# Mutating a minibinder against ketosteroid isomerase

This site on ketosteroid isomerase from Actinomycetes mixes hydrophobic side chains with charged ones, many on loops. A binder must cover the former without burying the latter unpaired.

Target sequence: MAEAAIRQRIDDAVGAVRSRDIDTLTSLYAPDVVSFDVGAPLRYTGRDNKRRAWDEFFAAYAGPIAYDVHELNVTTQGDVAFVHSLNHVSGTLVNGRVTDMWVRWTACFTRVDGVWLVAHDHVSVPADLEFGKAMVNLTP

Starting 92-residue minibinder: SLREQLARLAEGGGWASFPNVVKSPEYDALFLGEYLAALAETPPDSERARRLRRQIREAVLRLAREFGIEGVDPDDVEDARAVYREAVRRLQ

Predicted structure:
């Protein structure tokens, strides 16, 4: 029951990314969410700041965004859950460059008034410690 | 310099600048140069050399595609150096 509800929330979020439905996507987050994104800044605090981060994400792409959640694992107990996955993001940037990359996603949910909200999430890529390089071309 | 060019690509900050930087030919060229320098100082039959060659291969293929460079053997170090020099020239 909890796992199915969380998987549905994630499916709704994936659909919102693909359709650029910022309102549905913003509604996924707790008002006081703390989010660690793959790039700067070090953290986003609050639903409004996370909305702005998604606006910037959407603005980076010139056309359709492909967005898929793979290897999703869901762990729940009571009103708390956490998930982790590998997410695939691809599309054409506004400068015309076609890109794709795999990123690691972790999200922590709390249930508030029957609704599962993201209280925290984290997107990352591995770093090559020798060269200080973001490893954006790895695949599962 | 490539680092100065990458700094310009990162202007504006935020999420929008991440793919602009890390998926750019400037980023690939920067690290291709560093991989080649590291390989030159690495015993040729070592695991590190094999890892560096894989990274070189991938960067060379992306840069050759970006700049339309044909006839490249990405496993040949001299070809890799030629791609690096051409990429730097094109990006200036």

All structures and binding outcomes here are computed, with no measured affinities behind them. Each round mutates the incumbent, the best design so far.

## Round 1: K23F

Binder K23, in helix 2, lies against target T99, M101 and V136 and hydrogen-bonds to N137 and the D100 and V136 backbones. Relative to the incumbent, K23F improves predicted binding and is carried forward.

F23 gives up those hydrogen bonds but covers target T99, D100, M101 and V136. This largely nonpolar patch probably suits a ring better than a charge.

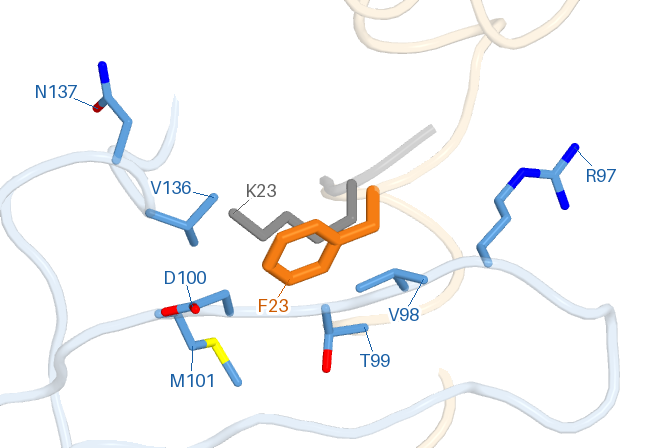
K23F beside target T99, D100, M101 and V136, with the old side chain gray, the new orange and target residues blue. In every panel, a dashed line is a polar contact in that particular model; the text follows the consensus of the predictions, so the two can differ.

## Round 2: F23W/F31V

Binder F23 covers the target M101 patch, while F31, in helix 3, touches target F131 and K133. The modelled hold becomes far looser, and the incumbent stays.

The variant cannot be placed reliably on the target, so contacts offer no explanation.

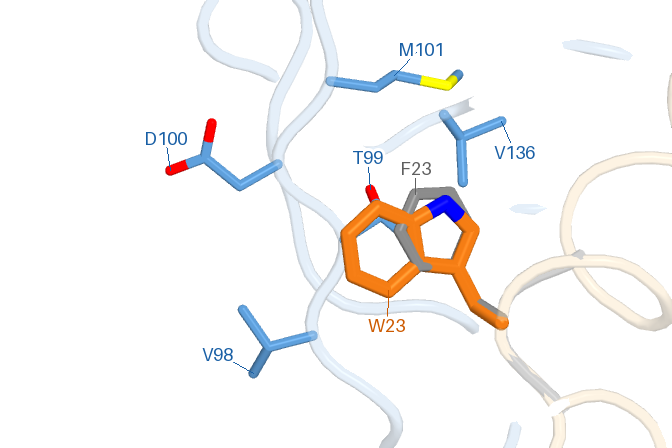
F23W with target T99, M101 and V136.

## Round 3: F18M/E58Q

Binder F18, in helix 2, contacts target V38, V125, A134 and V136, and E58, in helix 4, hydrogen-bonds to target N137. Once both mutations are introduced, the design becomes a weaker predicted binder.

Q58 keeps its bond, but M18 reaches only target V38. Losing the ring's broad coverage is a plausible cause, though not an isolated one.

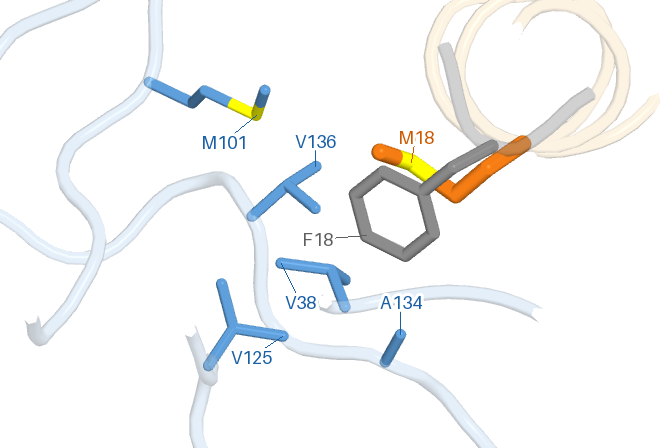
F18M with target V38, V125, A134 and V136.

## Round 4: A16H/F31A/A38M

Binder loop residue A16 grazes target E56 and A60. In helix 3, F31 and A38 meet target F131, and F31 also target K133. The variant greatly reduces predicted binding.

H16 and M38 keep the same partners, whereas A31 loses target F131. Uncovering that ring may contribute, as may crowding by methionine.

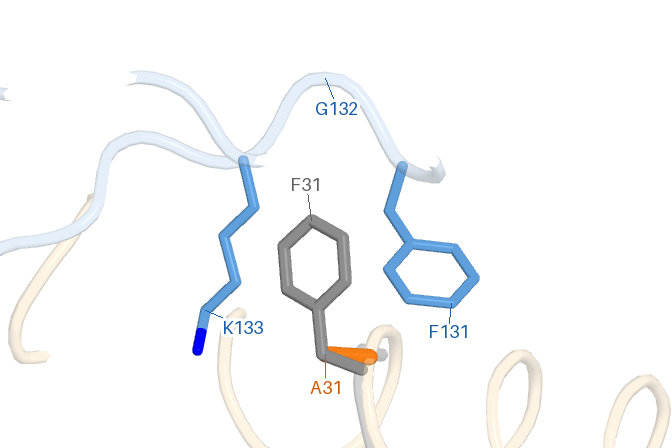
F31A with target F131, G132 and K133.

## Round 5: G14Q/W15I/E34F

In the binder's loop, G14 shares a backbone hydrogen bond with target A40, and W15 rests on target D37, V38, F57 and M101. Binder E34 touches target F131. The computed effect is a looser hold.

Q14 trades target A40 for P41 and E56. I15 gains target Y44, A53 and E56 but loses V38 and M101, and F34 stays on target F131. The loop's new contacts apparently fail to replace the old.

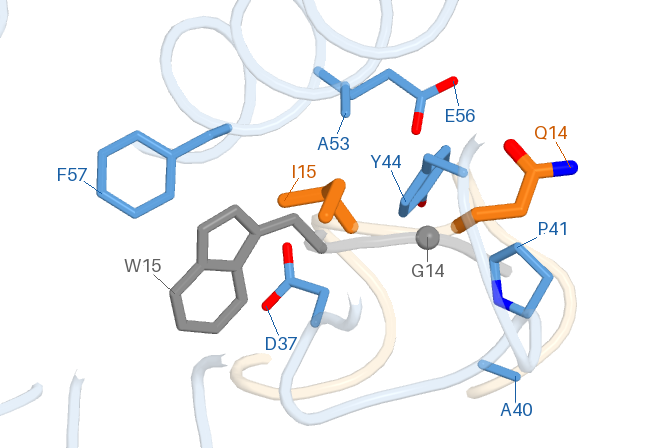
G14Q/W15I with target A40, P41, Y44, E56 and F57.

## Round 6: F23N

Binder F23 spans target T99, D100, M101 and V136. With asparagine here, the design is expected to bind more weakly.

N23 touches target L93 and T99 and makes a backbone hydrogen bond to R97, but leaves M101 and V136. Hydrophobic coverage seems more valuable here than hydrogen bonding.

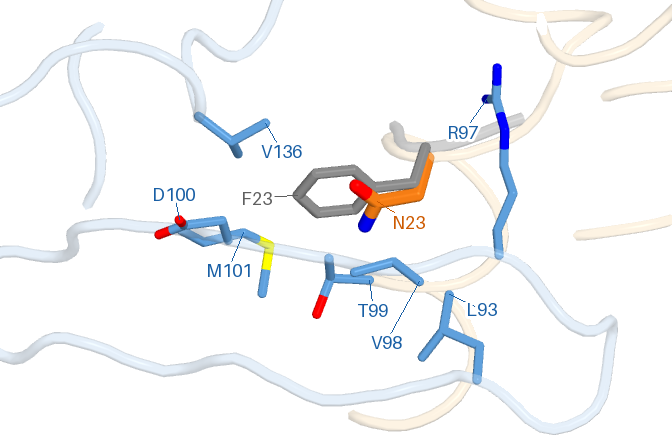
F23N with target L93, R97, T99, M101 and V136.

## Round 7: A16L/Y35L/E58D

Binder A16 skims target E56 and A60, Y35 in helix 3 leans on target F131, and E58 bonds to target N137. Together the mutations reduce predicted binding.

L16 meets target E56 and L35 retains target F131, but D58 has no lasting partner. The shorter acid or the missing ring could be responsible.

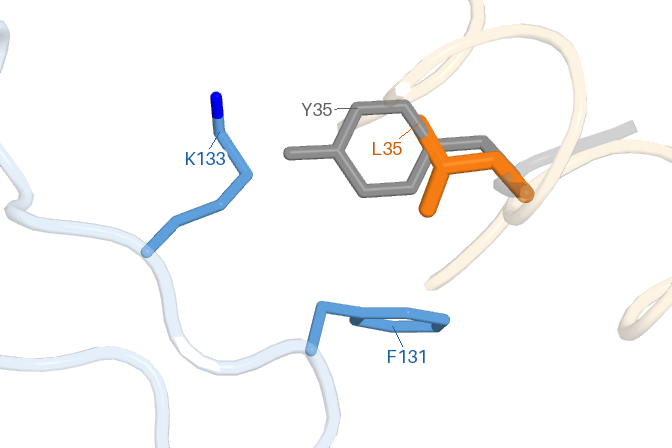
Y35L with target F131 and K133.

## Round 8: P19L/F31H

Binder P19, in helix 2, touches only target L93, while F31 contacts target F131 and K133. The modelled hold tightens, and this variant becomes the incumbent.

L19 extends across target F57, Y61, L93 and M101, and H31 keeps only target K133. Filling that hydrophobic cluster probably helps, although neither mutation is tested alone.

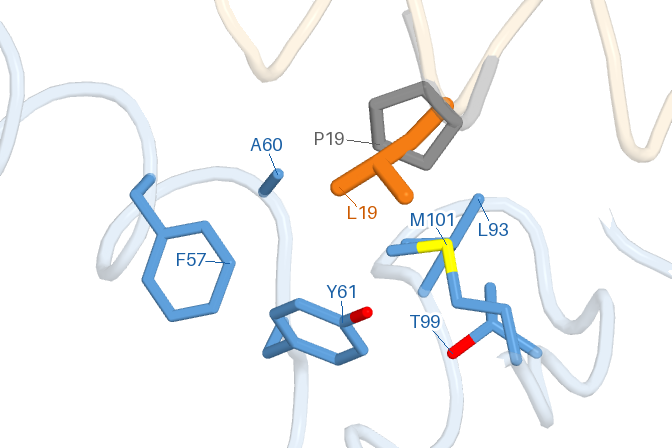
P19L with target F57, Y61, L93 and M101.

## Round 9: V22F

Binder V22, in helix 2, sits against target V136. Once V22F is introduced, predicted binding becomes far weaker.

F22 adds target A134, while binder F23 loses target D100. These small shifts hardly explain the drop, but the ring may be too bulky for the space.

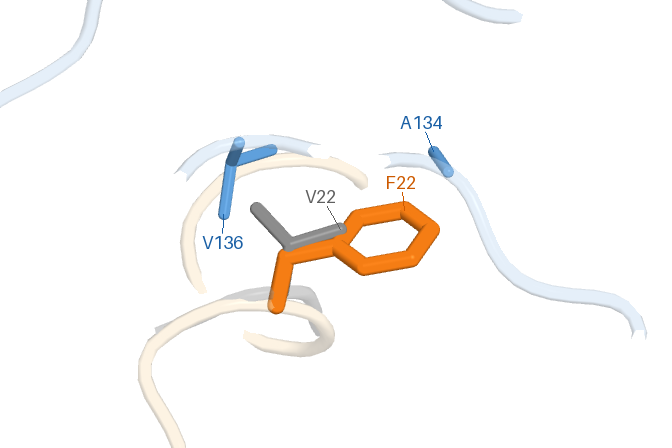
V22F with target A134 and V136.

## Round 10: V22S/F23W/R48D

Binder V22 and F23 share target V136, and R48, in helix 4, forms a salt bridge with target E130. The variant lowers computed affinity.

S22 and W23 still touch target V136, and W23 hydrogen-bonds to target R97 and V98, but D48 has no stable contact. Reversing a paired charge is a likely cost, though inseparable from the other mutations.

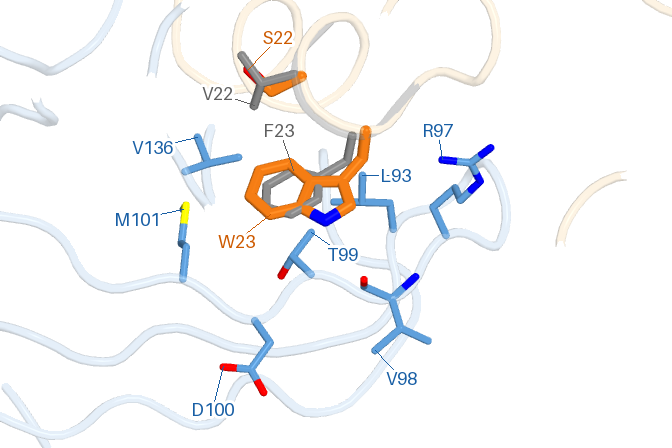
V22S/F23W with target R97, V98, M101 and V136.

## Round 11: Y35T

Binder Y35 now both touches target F131 and hydrogen-bonds to target K133. The predicted effect is a looser grip.

T35 retains target F131 without the bond, and binder Q55 loses its bond to target D128. Threonine probably lacks tyrosine's reach and surface.

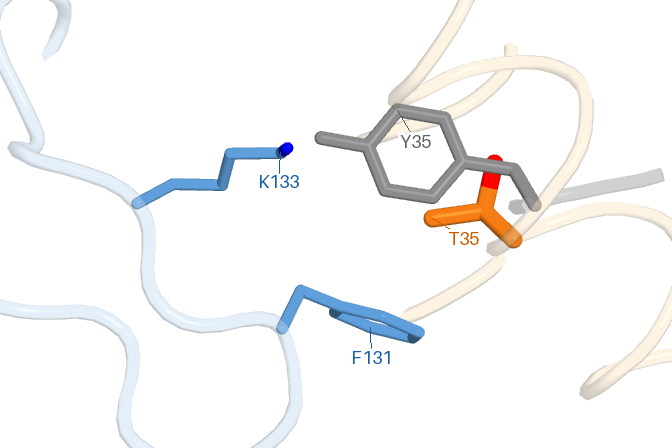
Y35T with target F131 and K133.

## Round 12: W15H

Binder W15 hydrogen-bonds to target D37 and contacts V38, F57, M101 and V123. With histidine, predicted binding is neither tighter nor weaker, so the incumbent stays.

H15 loses target M101 and V123 but preserves the rest, suggesting that a smaller hydrogen-bonding ring suffices.

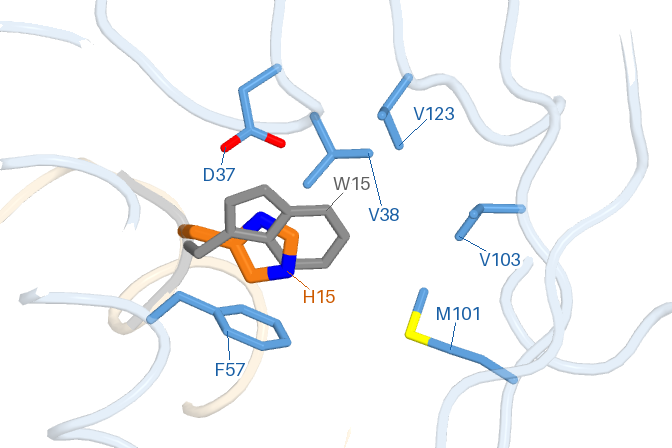
W15H with target D37, V38, F57, M101 and V123.

## Round 13: E66D

Binder E66, in helix 4, forms a salt bridge with target R97. The mutation does essentially nothing to predicted binding and is not kept.

D66 maintains the bridge, so either acid seems long enough.

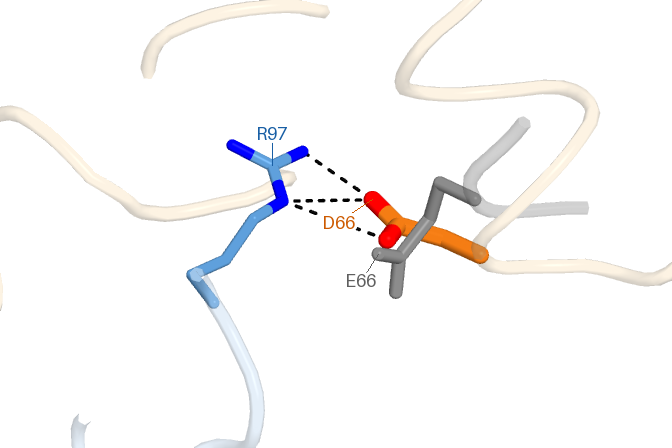
E66D with target R97.

## Round 14: G14I/V22W

Binder G14 bonds to the backbone of target A40, and V22 meets target V136. The computed hold is much looser.

I14 touches target A40 without that bond. W22 spreads onto target V38 and A134, while binder F18 loses target V38. Bulk at position 22 may again disturb its neighbors, though G14I could contribute.

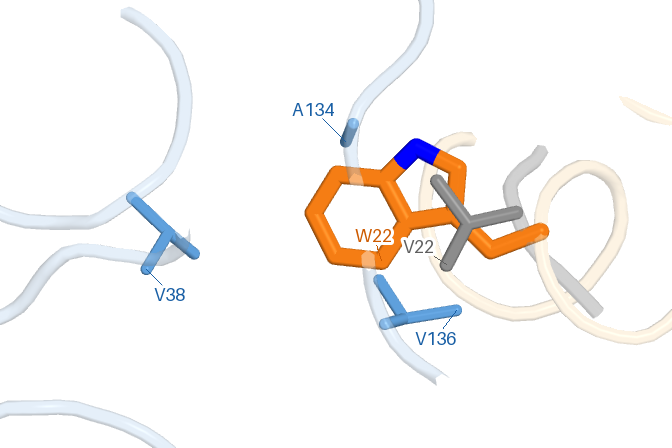
V22W with target V38, A134 and V136.

## Round 15: L19H/S24M/Y35F

Binder L19 fills the hydrophobic cluster, loop residue S24 brushes target R97, and Y35 bonds to target K133. With these mutations, the design becomes a far weaker predicted binder.

H19 hydrogen-bonds to target Y61 but loses F57 and M101. M24 rests on target R97, and F35 cannot hydrogen-bond to target K133. Polarity in the cluster and the missing hydroxyl may both matter.

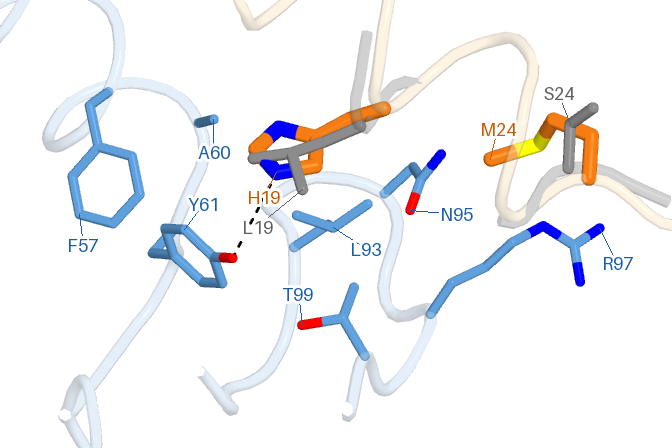
L19H/S24M with target F57, Y61, L93 and R97.

## Round 16: W15H/A16Y/N20P

Binder W15 lies by target D37 and F57, A16 scarcely reaches target E56 and A60, and N20, in helix 2, hydrogen-bonds to target N95. The variant improves predicted binding and becomes the incumbent.

Y16 takes over the bond to target D37 and the contact with F57. H15 shifts to bond with target Y44 and E56, and P20 meets target L93. Binder G14 loses its backbone bond. Since W15H alone is neutral, the gain probably needs A16Y, N20P or both.

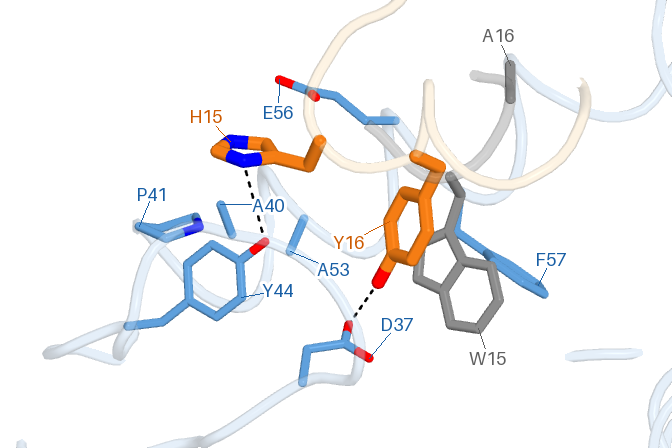
W15H/A16Y with target D37, Y44, E56 and F57, the old binder laid onto the new pose.

## What the target favors

The best design carries W15H/A16Y/P19L/N20P/K23F/F31H. Its interface is confidently modelled, and it is predicted to bind far better than the start.

Final sequence: SLREQLARLAEGGGHYSFLPVVFSPEYDALHLGEYLAALAETPPDSERARRLRRQIREAVLRLAREFGIEGVDPDDVEDARAVYREAVRRLQ

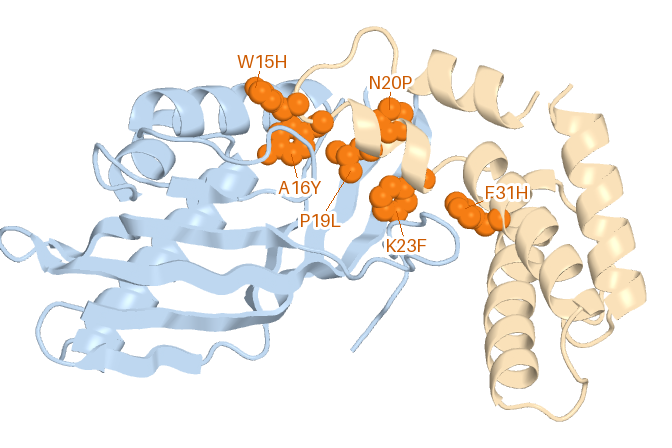
The final complex, with the target pale blue, the binder pale orange and mutated side chains as orange spheres.

The predictions favor a hydrophobic face on binder helix 2, with F18 on target V38, L19 by target Y61 and L93, and F23 over target M101 and V136. In the preceding loop, they favor hydrogen-bonding rings at positions 15 and 16, facing target Y44 and D37. Binder H31 and Y35 engage target F131 and K133, while binder R48 and E66 complement the charges of target E130 and R97.

Single mutations argue against a bulky ring at binder position 22 and short polar side chains at 23 or 35. Less certainly, combined mutations argue against polarity at 19, small side chains at 31 and an acid at 48.